# Substitutions in an antibody Fv directed at a cupin domain protein

The target was the Cupin 2 conserved barrel domain-containing protein from the Terrabacteria group.

Target sequence: MKLYEQHLFDGIGYQKLFHYNAWRVAILNYIDELDCDNITHFQAHLNTDEAFVLLEGEAIIFFLNEDQSIEAVSLQKNVVLNVKKGVYHNHTLSKDAKLLIIENEDTCDENSPHYELSLEQRAFIIKHKVG

Starting Fv, numbered sequentially along each chain: VH: EVQLVQSGAEVKKPGSSVKVSCKASGGDFSFHVYSWVRQAPGQGLEWMGAILALLGITNYAQKFQGRVTITADESTSTAYMELSSLRSEDTAVYYCARFGTPYVDDDYWGQGTLVTVSS VL: NFMLTQPHSVSESPGKTVTISCTRSSGSRDFLDIQWYQQRPGSAPTTVIYENTKRPSGVPDRFSGSIDSSSNSASLTISGLKTEDEADYYCQSHYISGEVTIFGGGTKLTVL

Predicted starting complex, target first:
């Protein structure tokens, strides 16, 4: 009988580590699409909150406000930031960043619509390069 | 403060191209979106397209897709609009503009460039 | 895309108040973000209202903007009309998902 499991991920981008019933745990590392110059859209998860914990490096989470302005929030190391379901967001990471993510296991593209950014919204985001 | 200064008036033949410049001063040229708007004689304002200067990414109005090219040169803080296959109905004053956003309060307009297309 | 509809012309006497309407044709969005521009003959447009209701520095407080989300419309109101207010006025907004900027057809204000 296996008493526990250990998970490590040092690769590129997002990796689910495990799930239990409704929730899953993942690691997010840097990938080029998370450079602020390359962020073209935000995503909302209709069926889940999404909790982030910055473990290493630097990261910024962007939120779409109702007036279509963008709010930028720098993550603090070891502080849990919980993004509410239905909130359009994306994030930019420094190359050495590592984030812990918890959300519903059934999260997928079909329940996670995209919001395409305007040129003005991208102009705001590109000012927030980390690392 | 912020100023947009455009190149001078031009007279062009049908079928040719025109390239209008818009030099920005007093701002962070690369981190802004620059729009081009034209106005035919006696007509209203017509948006043509825009560019995010740092990335060179453009959006064009559908009417001008395929004929307009908008570029930016960061080293000279200058945006350009080139309109090809000119027709007499392209006779207009062409403006560059930097529109206000929730992050930037003020709009800035260039002085306008008259382009006359005649045989 | 949507259209912004303005009256072709309005007129009013010096000292009086005029209101210029701007109605958005599509009701798919609840948020209005309307700018108003003044253009005198031979000149580039200048901003008189941005973000629905705000005035740039140097614009007199007799210029005011308002919106009505229920009718999908905006209004520019000019009180204490002066002869120098005689100009063309354009409303402007943009279509968020397509990054397209839309101007209204313009309103010629005559001060008689």
């Amino acid at each position: 009988m296996k008493l526990y499991e250990q998970h490590l991920f040092d690769g590129i981008g997002y990796q689910k580590l495990f799930h239990y019933n409704a929730w899953r745990v993942a690691i997010l590392n840097y990938i080029d699409e998370l450079d602020c110059d390359n962020i073209t859209h935000f995503q909302a998860h209709l069926n889940t909150d999404e909790a982030f914990v910055l473990l290493e490096g630097e990261a910024i989470i962007f939120f779409l406000n109702e007036d279509q302005s963008i709010e930028a929030v720098s993550l603090q190391k070891n502080v849990v930031l919980n993004v509410k379901k239905g909130v359009y967001h994306n994030h930019t990471l420094s190359k050495d960043a590592k984030l812990l993510i918890i959300e519903n296991e059934d999260t997928c593209d079909e329940n996670s619509p995209h919001y395409e950014l305007s040129l003005e919204q991208r102009a705001f985001i590109i000012k927030h390069k980390v690392g | 403060e912020v100023q947009l200064v455009q190149s001078g008036a031009e007279v062009k033949k049908p079928g040719s191209s025109v390239k209008v410049s818009c030099k920005a001063s007093g701002g962070d040229f690369s981190f802004h979106v620059y729009s081009w708007v034209r106005q035919a004689p006696g007509q209203g304002l017509e948006w043509m397209g825009a560019i995010l200067a740092l990335l060179g990414i453009t959006n064009y109005a559908q009417k001008f897709q395929g004929r307009v090219t908008i570029t930016a040169d960061e080293s000279t803080s200058t945006a350009y609009m080139e309109l090809s296959s000119l027709r007499s109905e392209d006779t207009a004053v062409y403006y560059c503009a930097r529109f206000g956003t929730p992050y930037v309060d003020d709009d800035y307009w260039g002085q306008g460039t008259l382009v006359t297309v005649s045989s | 895309n949507f259209m912004l509809t303005q009256p072709h012309s309005v007129s009013e006497s010096p000292g009086k108040t005029v209101t210029i309407s701007c109605t958005r044709s599509s009701g798919s969005r609840d948020f209005l973000d309307i700018q108003w521009y003044q253009q005198r003959p031979g000149s580039a447009p200048t901003t008189v209202i941005y973000e629905n209701t705000k005035r740039p520095s140097g614009v007199p407080d007799r210029f005011s903007g308002s919106i009505d989300s229920s009718s999908n419309s905006a209004s520019l109101t000019i009180s204490g009309l002066k002869t120098e207010d005689e100009a063309d006025y354009y409303c402007q907004s943009h279509y968020i998902s397509g990054e397209v900027t839309i101007f209204g057809g313009g309103t010629k204000l005559t001060v008689l």

Nothing was assayed; all structures and effects on binding were computed predictions.

## 1. VH p.Ile51Tyr

The predicted effect of VH p.Ile51Tyr on binding was strongly detrimental. Ile51, in CDR-H2, had only grazed target Leu119, and the variant could not be placed reliably on the target. The larger ring may have disturbed the loop itself. The starting design remained the parent sequence.

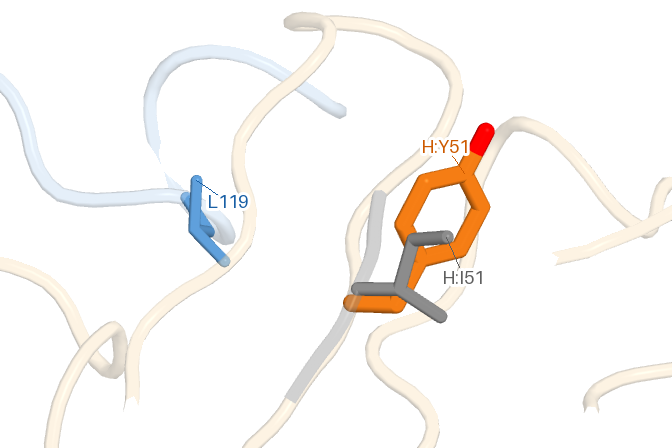
VH p.Ile51Tyr overlaid on the parent pose, with the old side chain gray, the new one orange and target Leu119 blue. These views use one predicted model apiece and draw its polar contacts as dashes; a bond that most other predictions lack is treated as absent in the text.

## 2. VH p.Thr101Arg and p.Tyr103Leu

Carrying VH p.Thr101Arg and p.Tyr103Leu, the binder was severely impaired in predicted binding. In CDR-H3, Thr101 had rested against target Glu120, while Tyr103 had met target Ser69 and Phe124 and hydrogen-bonded to the Ile70 backbone. Leucine's side chain cannot form that bond, but no dependable complex emerged, and the two effects could not be separated.

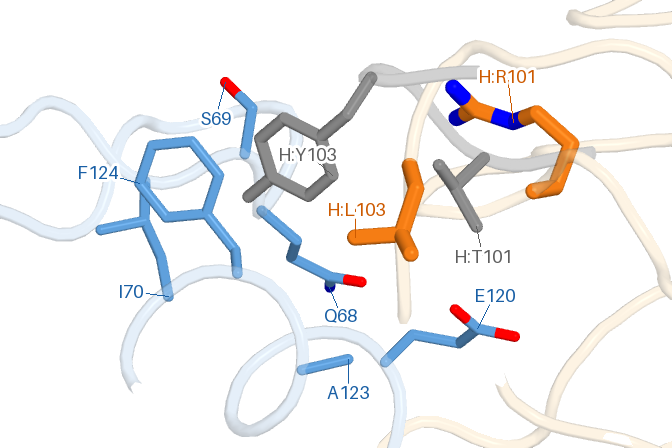
VH p.Thr101Arg and p.Tyr103Leu overlaid on the parent pose, with target Ser69, Ile70, Glu120 and Phe124.

## 3. VH p.Thr101His

With VH p.Thr101His, the modelled binder held the target far less firmly. Threonine had fitted against target Glu120, whereas the histidine variant had no well-defined binding mode, suggesting too little room for a ring.

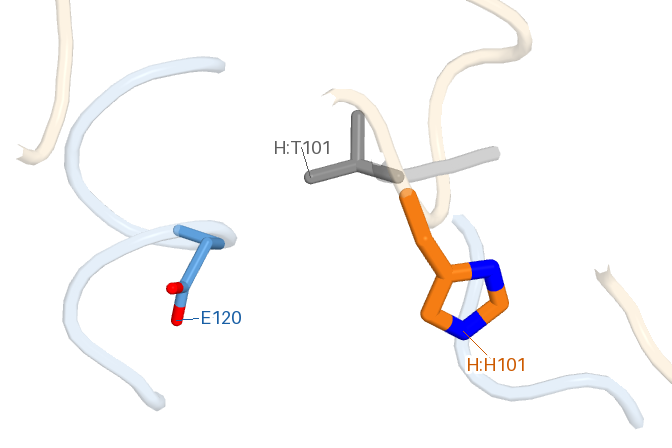
VH p.Thr101His with target Glu120.

## 4. VL p.Glu99Asp

For the VL p.Glu99Asp variant, binding was expected to be stronger than that of the parent sequence. Glu99, in CDR-L3, had made no consistent contact. Asp99 lay against target Ser118 and Leu119 and hydrogen-bonded to the Leu119 backbone. The shorter side chain probably placed its carboxylate at the start of a helix, where free backbone amides welcome an acceptor. The substitution was carried forward.

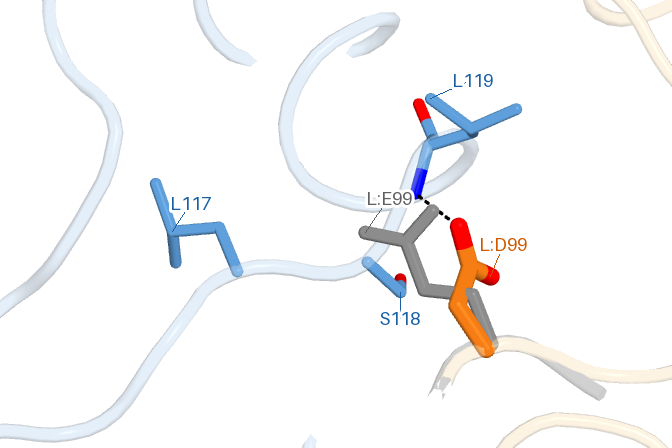
VL p.Glu99Asp with target Leu117, Ser118 and Leu119.

## 5. VH p.Ile51Val and p.Leu52Ile

VH p.Ile51Val and p.Leu52Ile yielded a binder predicted to grip the target much less firmly. Ile51 had been marginal to target Leu119, but Leu52 had covered target Arg122, Ala123 and Ile126 along one helix face. The variant's placement was uncertain. Both changes were conservative, implying that CDR-H2 depended on precise shape, although neither was tested alone.

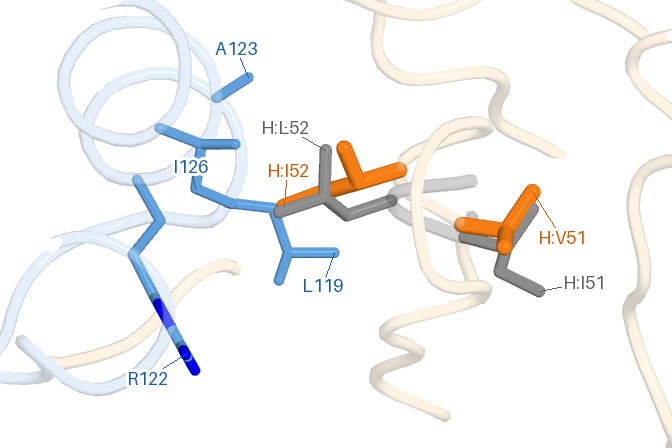
VH p.Ile51Val and p.Leu52Ile with target Leu119, Arg122, Ala123 and Ile126.

## 6. VH p.Leu55Lys

When VH p.Leu55Lys was present, the binder's computed hold loosened sharply. Leu55, in CDR-H2, had leaned on target Asp37. Lysine could in principle pair with that acid, but no reliable complex was obtained. Losing leucine's compact nonpolar shape may have outweighed any attraction.

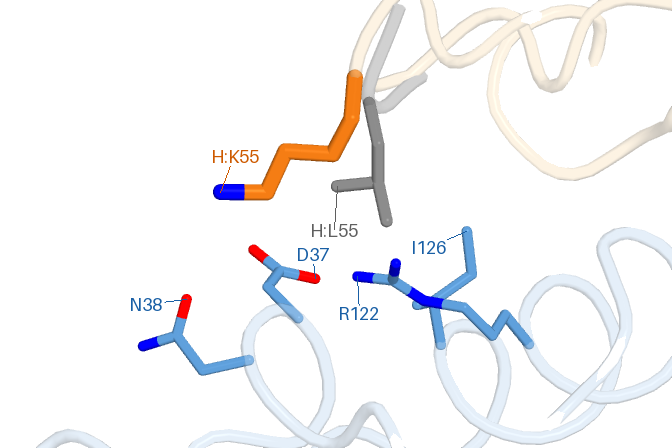
VH p.Leu55Lys with target Asp37, Asn38, Arg122 and Ile126.

## 7. VH p.Tyr103Ala

The modelled effect of VH p.Tyr103Ala on binding was detrimental. Alanine kept neither tyrosine's contacts with target Ser69 and Phe124 nor its hydrogen bond to the Ile70 backbone. A methyl group, short and without a polar tip, apparently could not engage this site.

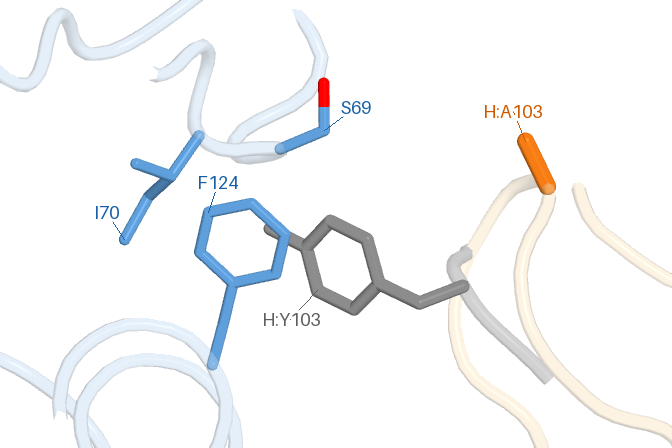
VH p.Tyr103Ala with target Ser69, Ile70 and Phe124.

## 8. VH p.Leu52Asp and VL p.Tyr95Leu

Carrying VH p.Leu52Asp and VL p.Tyr95Leu, the binder was greatly impaired in predicted binding. It had no trustworthy orientation on the target. VH Leu52 had lain across target Arg122, Ala123 and Ile126, while VL Tyr95 had lacked a stable contact. Burying a carboxylate against this largely nonpolar patch was a plausible cause, though the VL change may have contributed.

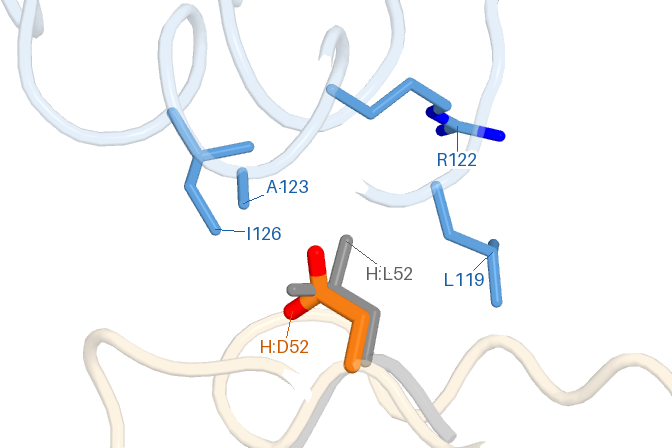
VH p.Leu52Asp overlaid on the parent pose, with target Leu119, Arg122, Ala123 and Ile126.

## 9. VH p.Leu55Phe

With VH p.Leu55Phe, the binder was predicted to hold the target far less firmly. Leucine had contacted target Asp37, but no convincing arrangement was found for phenylalanine. Together with the lysine result, this suggested that shape mattered here and that hydrophobicity alone was insufficient.

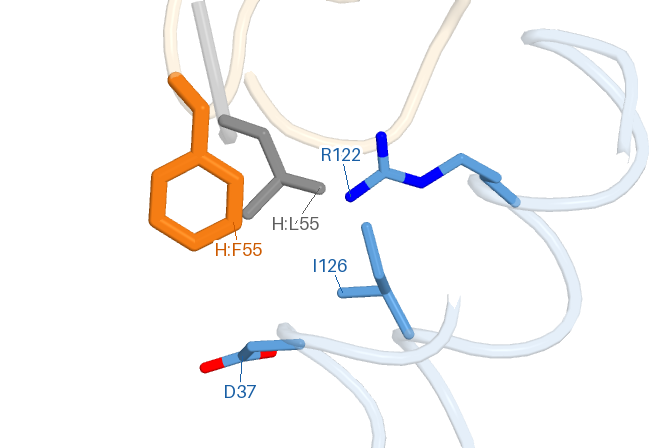
VH p.Leu55Phe with target Asp37, Arg122 and Ile126.

## 10. VH p.Leu54Ile

For the VH p.Leu54Ile variant, expected binding was weaker than that of the parent sequence. This CDR-H2 residue still met target Ile126, and VH Leu52 even gained a contact with target Leu119. The contacts did not explain the loss.

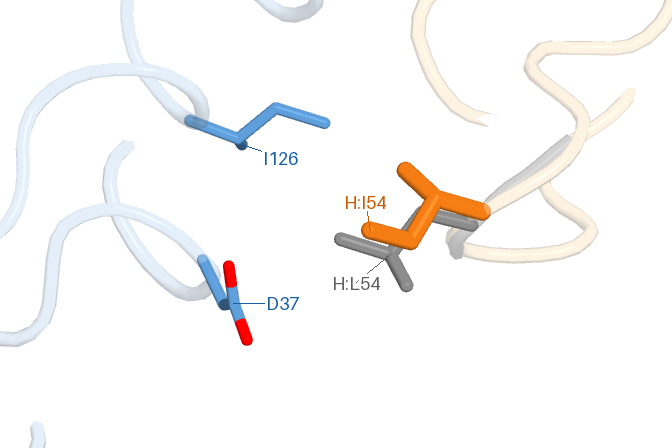
VH p.Leu54Ile with target Asp37 and Ile126.

## 11. VL p.Asp33Tyr

VL p.Asp33Tyr yielded a binder computed to grip the target more firmly. Asp33, in CDR-L1, had made no lasting contact; tyrosine only brushed target Asp67, and VH Asn59 lost its contact with target Leu119. With so little new packing, the gain may have come from removing a negative charge near Asp67. Tyr33 joined the parent sequence.

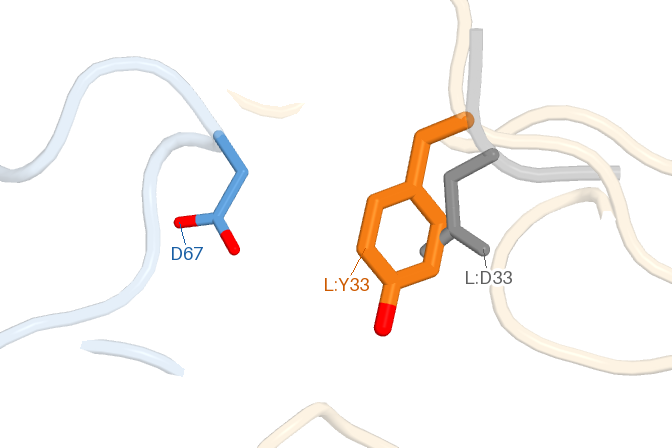
VL p.Asp33Tyr with target Asp67.

## 12. VH p.Thr101Lys

When VH p.Thr101Lys was present, the predicted hold on the target loosened greatly. Threonine had adjoined target Glu120, yet the oppositely charged lysine gave no credible complex. Arginine, histidine and lysine had now all accompanied large losses here, consistent with a limit on size.

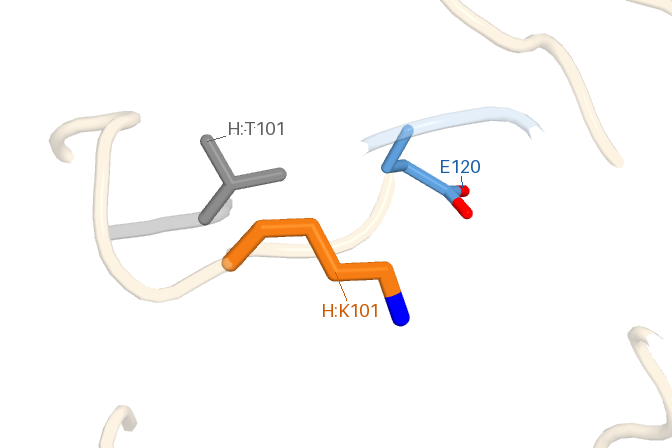
VH p.Thr101Lys with target Glu120.

## 13. VH p.Val33His

The computed effect of VH p.Val33His on binding was highly detrimental. Val33, in CDR-H1, had nestled against target Leu119 and Glu120, and the variant could not be positioned with confidence. Histidine was probably too large or too polar for that space.

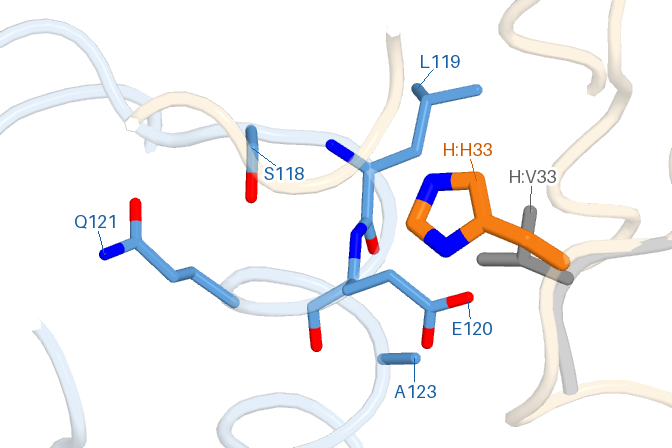
VH p.Val33His overlaid on the parent pose, with target Leu119, Glu120 and Ala123.

## 14. VH p.Phe31Glu and VL p.Phe31Arg

Carrying VH p.Phe31Glu and VL p.Phe31Arg, the binder was impaired in modelled binding. VH Phe31 had covered target Ile126 and Lys127; glutamate formed a salt bridge with Lys127 but lost Ile126, which VH Leu55 now contacted. VL Phe31 had rested on target Asp67; arginine instead met Glu66 and hydrogen-bonded to its backbone. VL Glu51 also came close to the like-charged target Asp67. The new polar bonds seemingly did not offset this repulsion and the lost aromatic packing, though neither substitution was isolated.

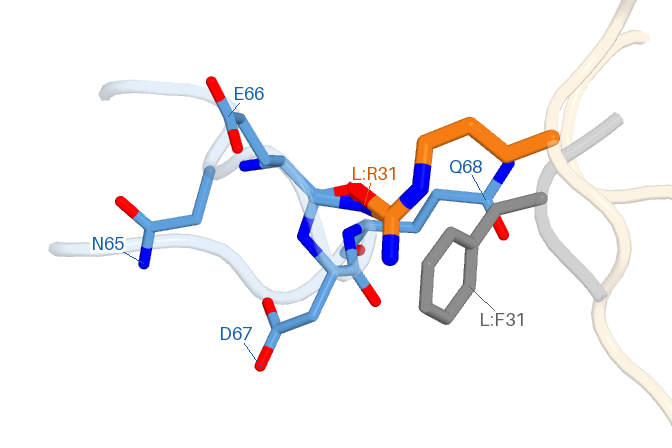
VL p.Phe31Arg with target Asn65, Glu66, Asp67 and Gln68.

## 15. VL p.Ser97Phe

With VL p.Ser97Phe, the modelled binder held the target about as firmly as before. Ser97, in CDR-L3, had skimmed target Tyr115 and Glu116, and phenylalanine merely skimmed Gln68. Exchanging such marginal contacts apparently mattered little, and serine was retained.

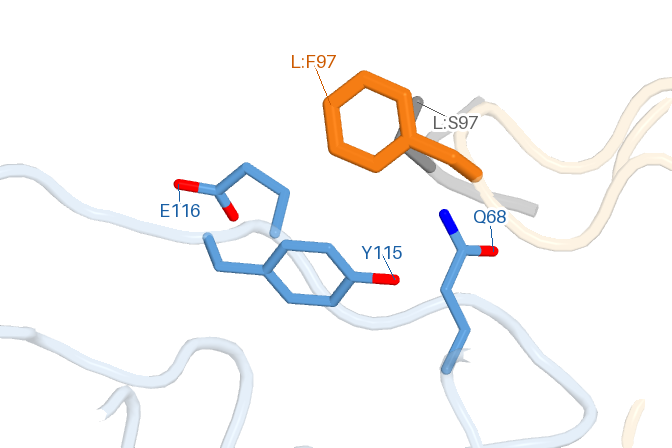
VL p.Ser97Phe with target Gln68, Tyr115 and Glu116.

## 16. VH p.Tyr103Asn and VL p.Tyr95Asp

For the variant with VH p.Tyr103Asn and VL p.Tyr95Asp, binding was expected to be far stronger than that of the parent sequence. Asn103 preserved the contacts with target Ser69 and Phe124 and the hydrogen bond to the Ile70 backbone, so these did not require a ring. VL residue 95, in CDR-L3, had no persistent contact before or after.

Their neighbors gained contacts, VH Pro102 with target Gln68 and VL Ile96 with target Tyr115. The smaller side chains may have let both loops settle closer, but neither could be credited alone. Both were carried forward.

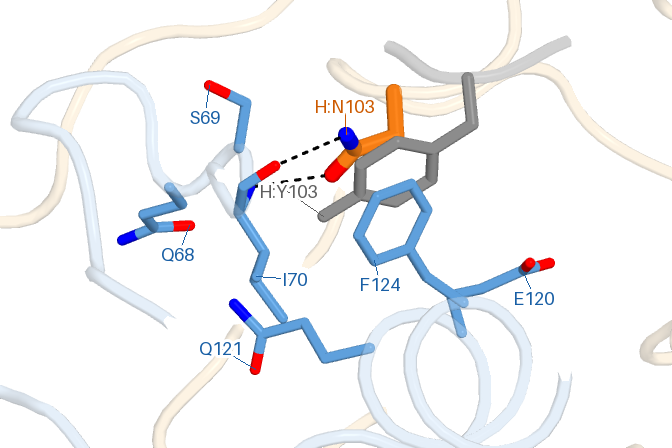
VH p.Tyr103Asn with target Gln68, Ser69, Ile70 and Phe124.

## 17. VH p.Ser30Glu and p.Leu55Lys

VH p.Ser30Glu and p.Leu55Lys yielded a binder predicted to grip the target less firmly. Residue 30, in CDR-H1, stayed at the fringe of target Ile126. Lys55 traded leucine's packing against target Asp37 for a hydrogen bond to Asn38, possibly a poor exchange. The loss was smaller than in trial 6, but the parent sequence had changed, so the difference could not be assigned to Glu30.

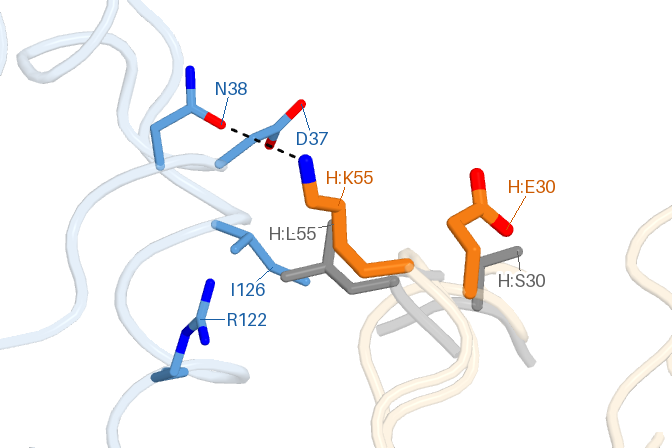
VH p.Ser30Glu and p.Leu55Lys with target Asp37, Asn38, Arg122 and Ile126.

## Final design and target preferences

The best design came from trial 16 and was predicted to bind far better than the starting Fv. It carried VH p.Tyr103Asn with VL p.Asp33Tyr, p.Tyr95Asp and p.Glu99Asp.

Final sequence: VH: EVQLVQSGAEVKKPGSSVKVSCKASGGDFSFHVYSWVRQAPGQGLEWMGAILALLGITNYAQKFQGRVTITADESTSTAYMELSSLRSEDTAVYYCARFGTPNVDDDYWGQGTLVTVSS VL: NFMLTQPHSVSESPGKTVTISCTRSSGSRDFLYIQWYQQRPGSAPTTVIYENTKRPSGVPDRFSGSIDSSSNSASLTISGLKTEDEADYYCQSHDISGDVTIFGGGTKLTVL

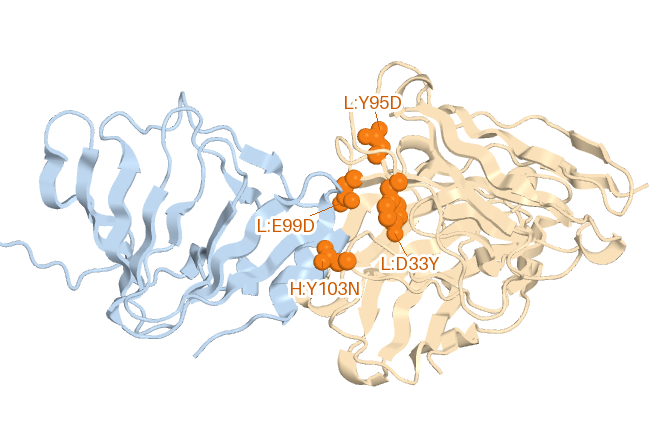
The final complex, with the target pale blue, the binder pale orange and side chains that differ from the start as orange spheres.

The predictions favored a closely fitted nonpolar surface against the target helix from Leu119 to Lys127, supplied by VH Phe31, Val33, Leu52, Leu54 and Ile57. Beside it, they favored leucine at VH 55 against target Asp37 and the small threonine at VH 101 against target Glu120. VH Pro102, VL Phe31 and VL Ile96 together covered target Glu66 to Ser69 and Tyr115.

Short polar side chains suited the target's backbone: VL Asp99 at Leu119, and VH Asn103, tested only alongside VL Asp95, at Ile70. Near target Asp67, tyrosine was preferred to aspartate at VL 33.

The predictions disfavored larger residues at VH 33 and 101, reshaping of CDR-H2 even by conservative changes, loss of the hydrogen-bonding side chain at VH 103, and replacement of both Phe31 rings with charges. Charges opposite to those on the target did not improve predicted binding where they displaced a side chain that already fitted.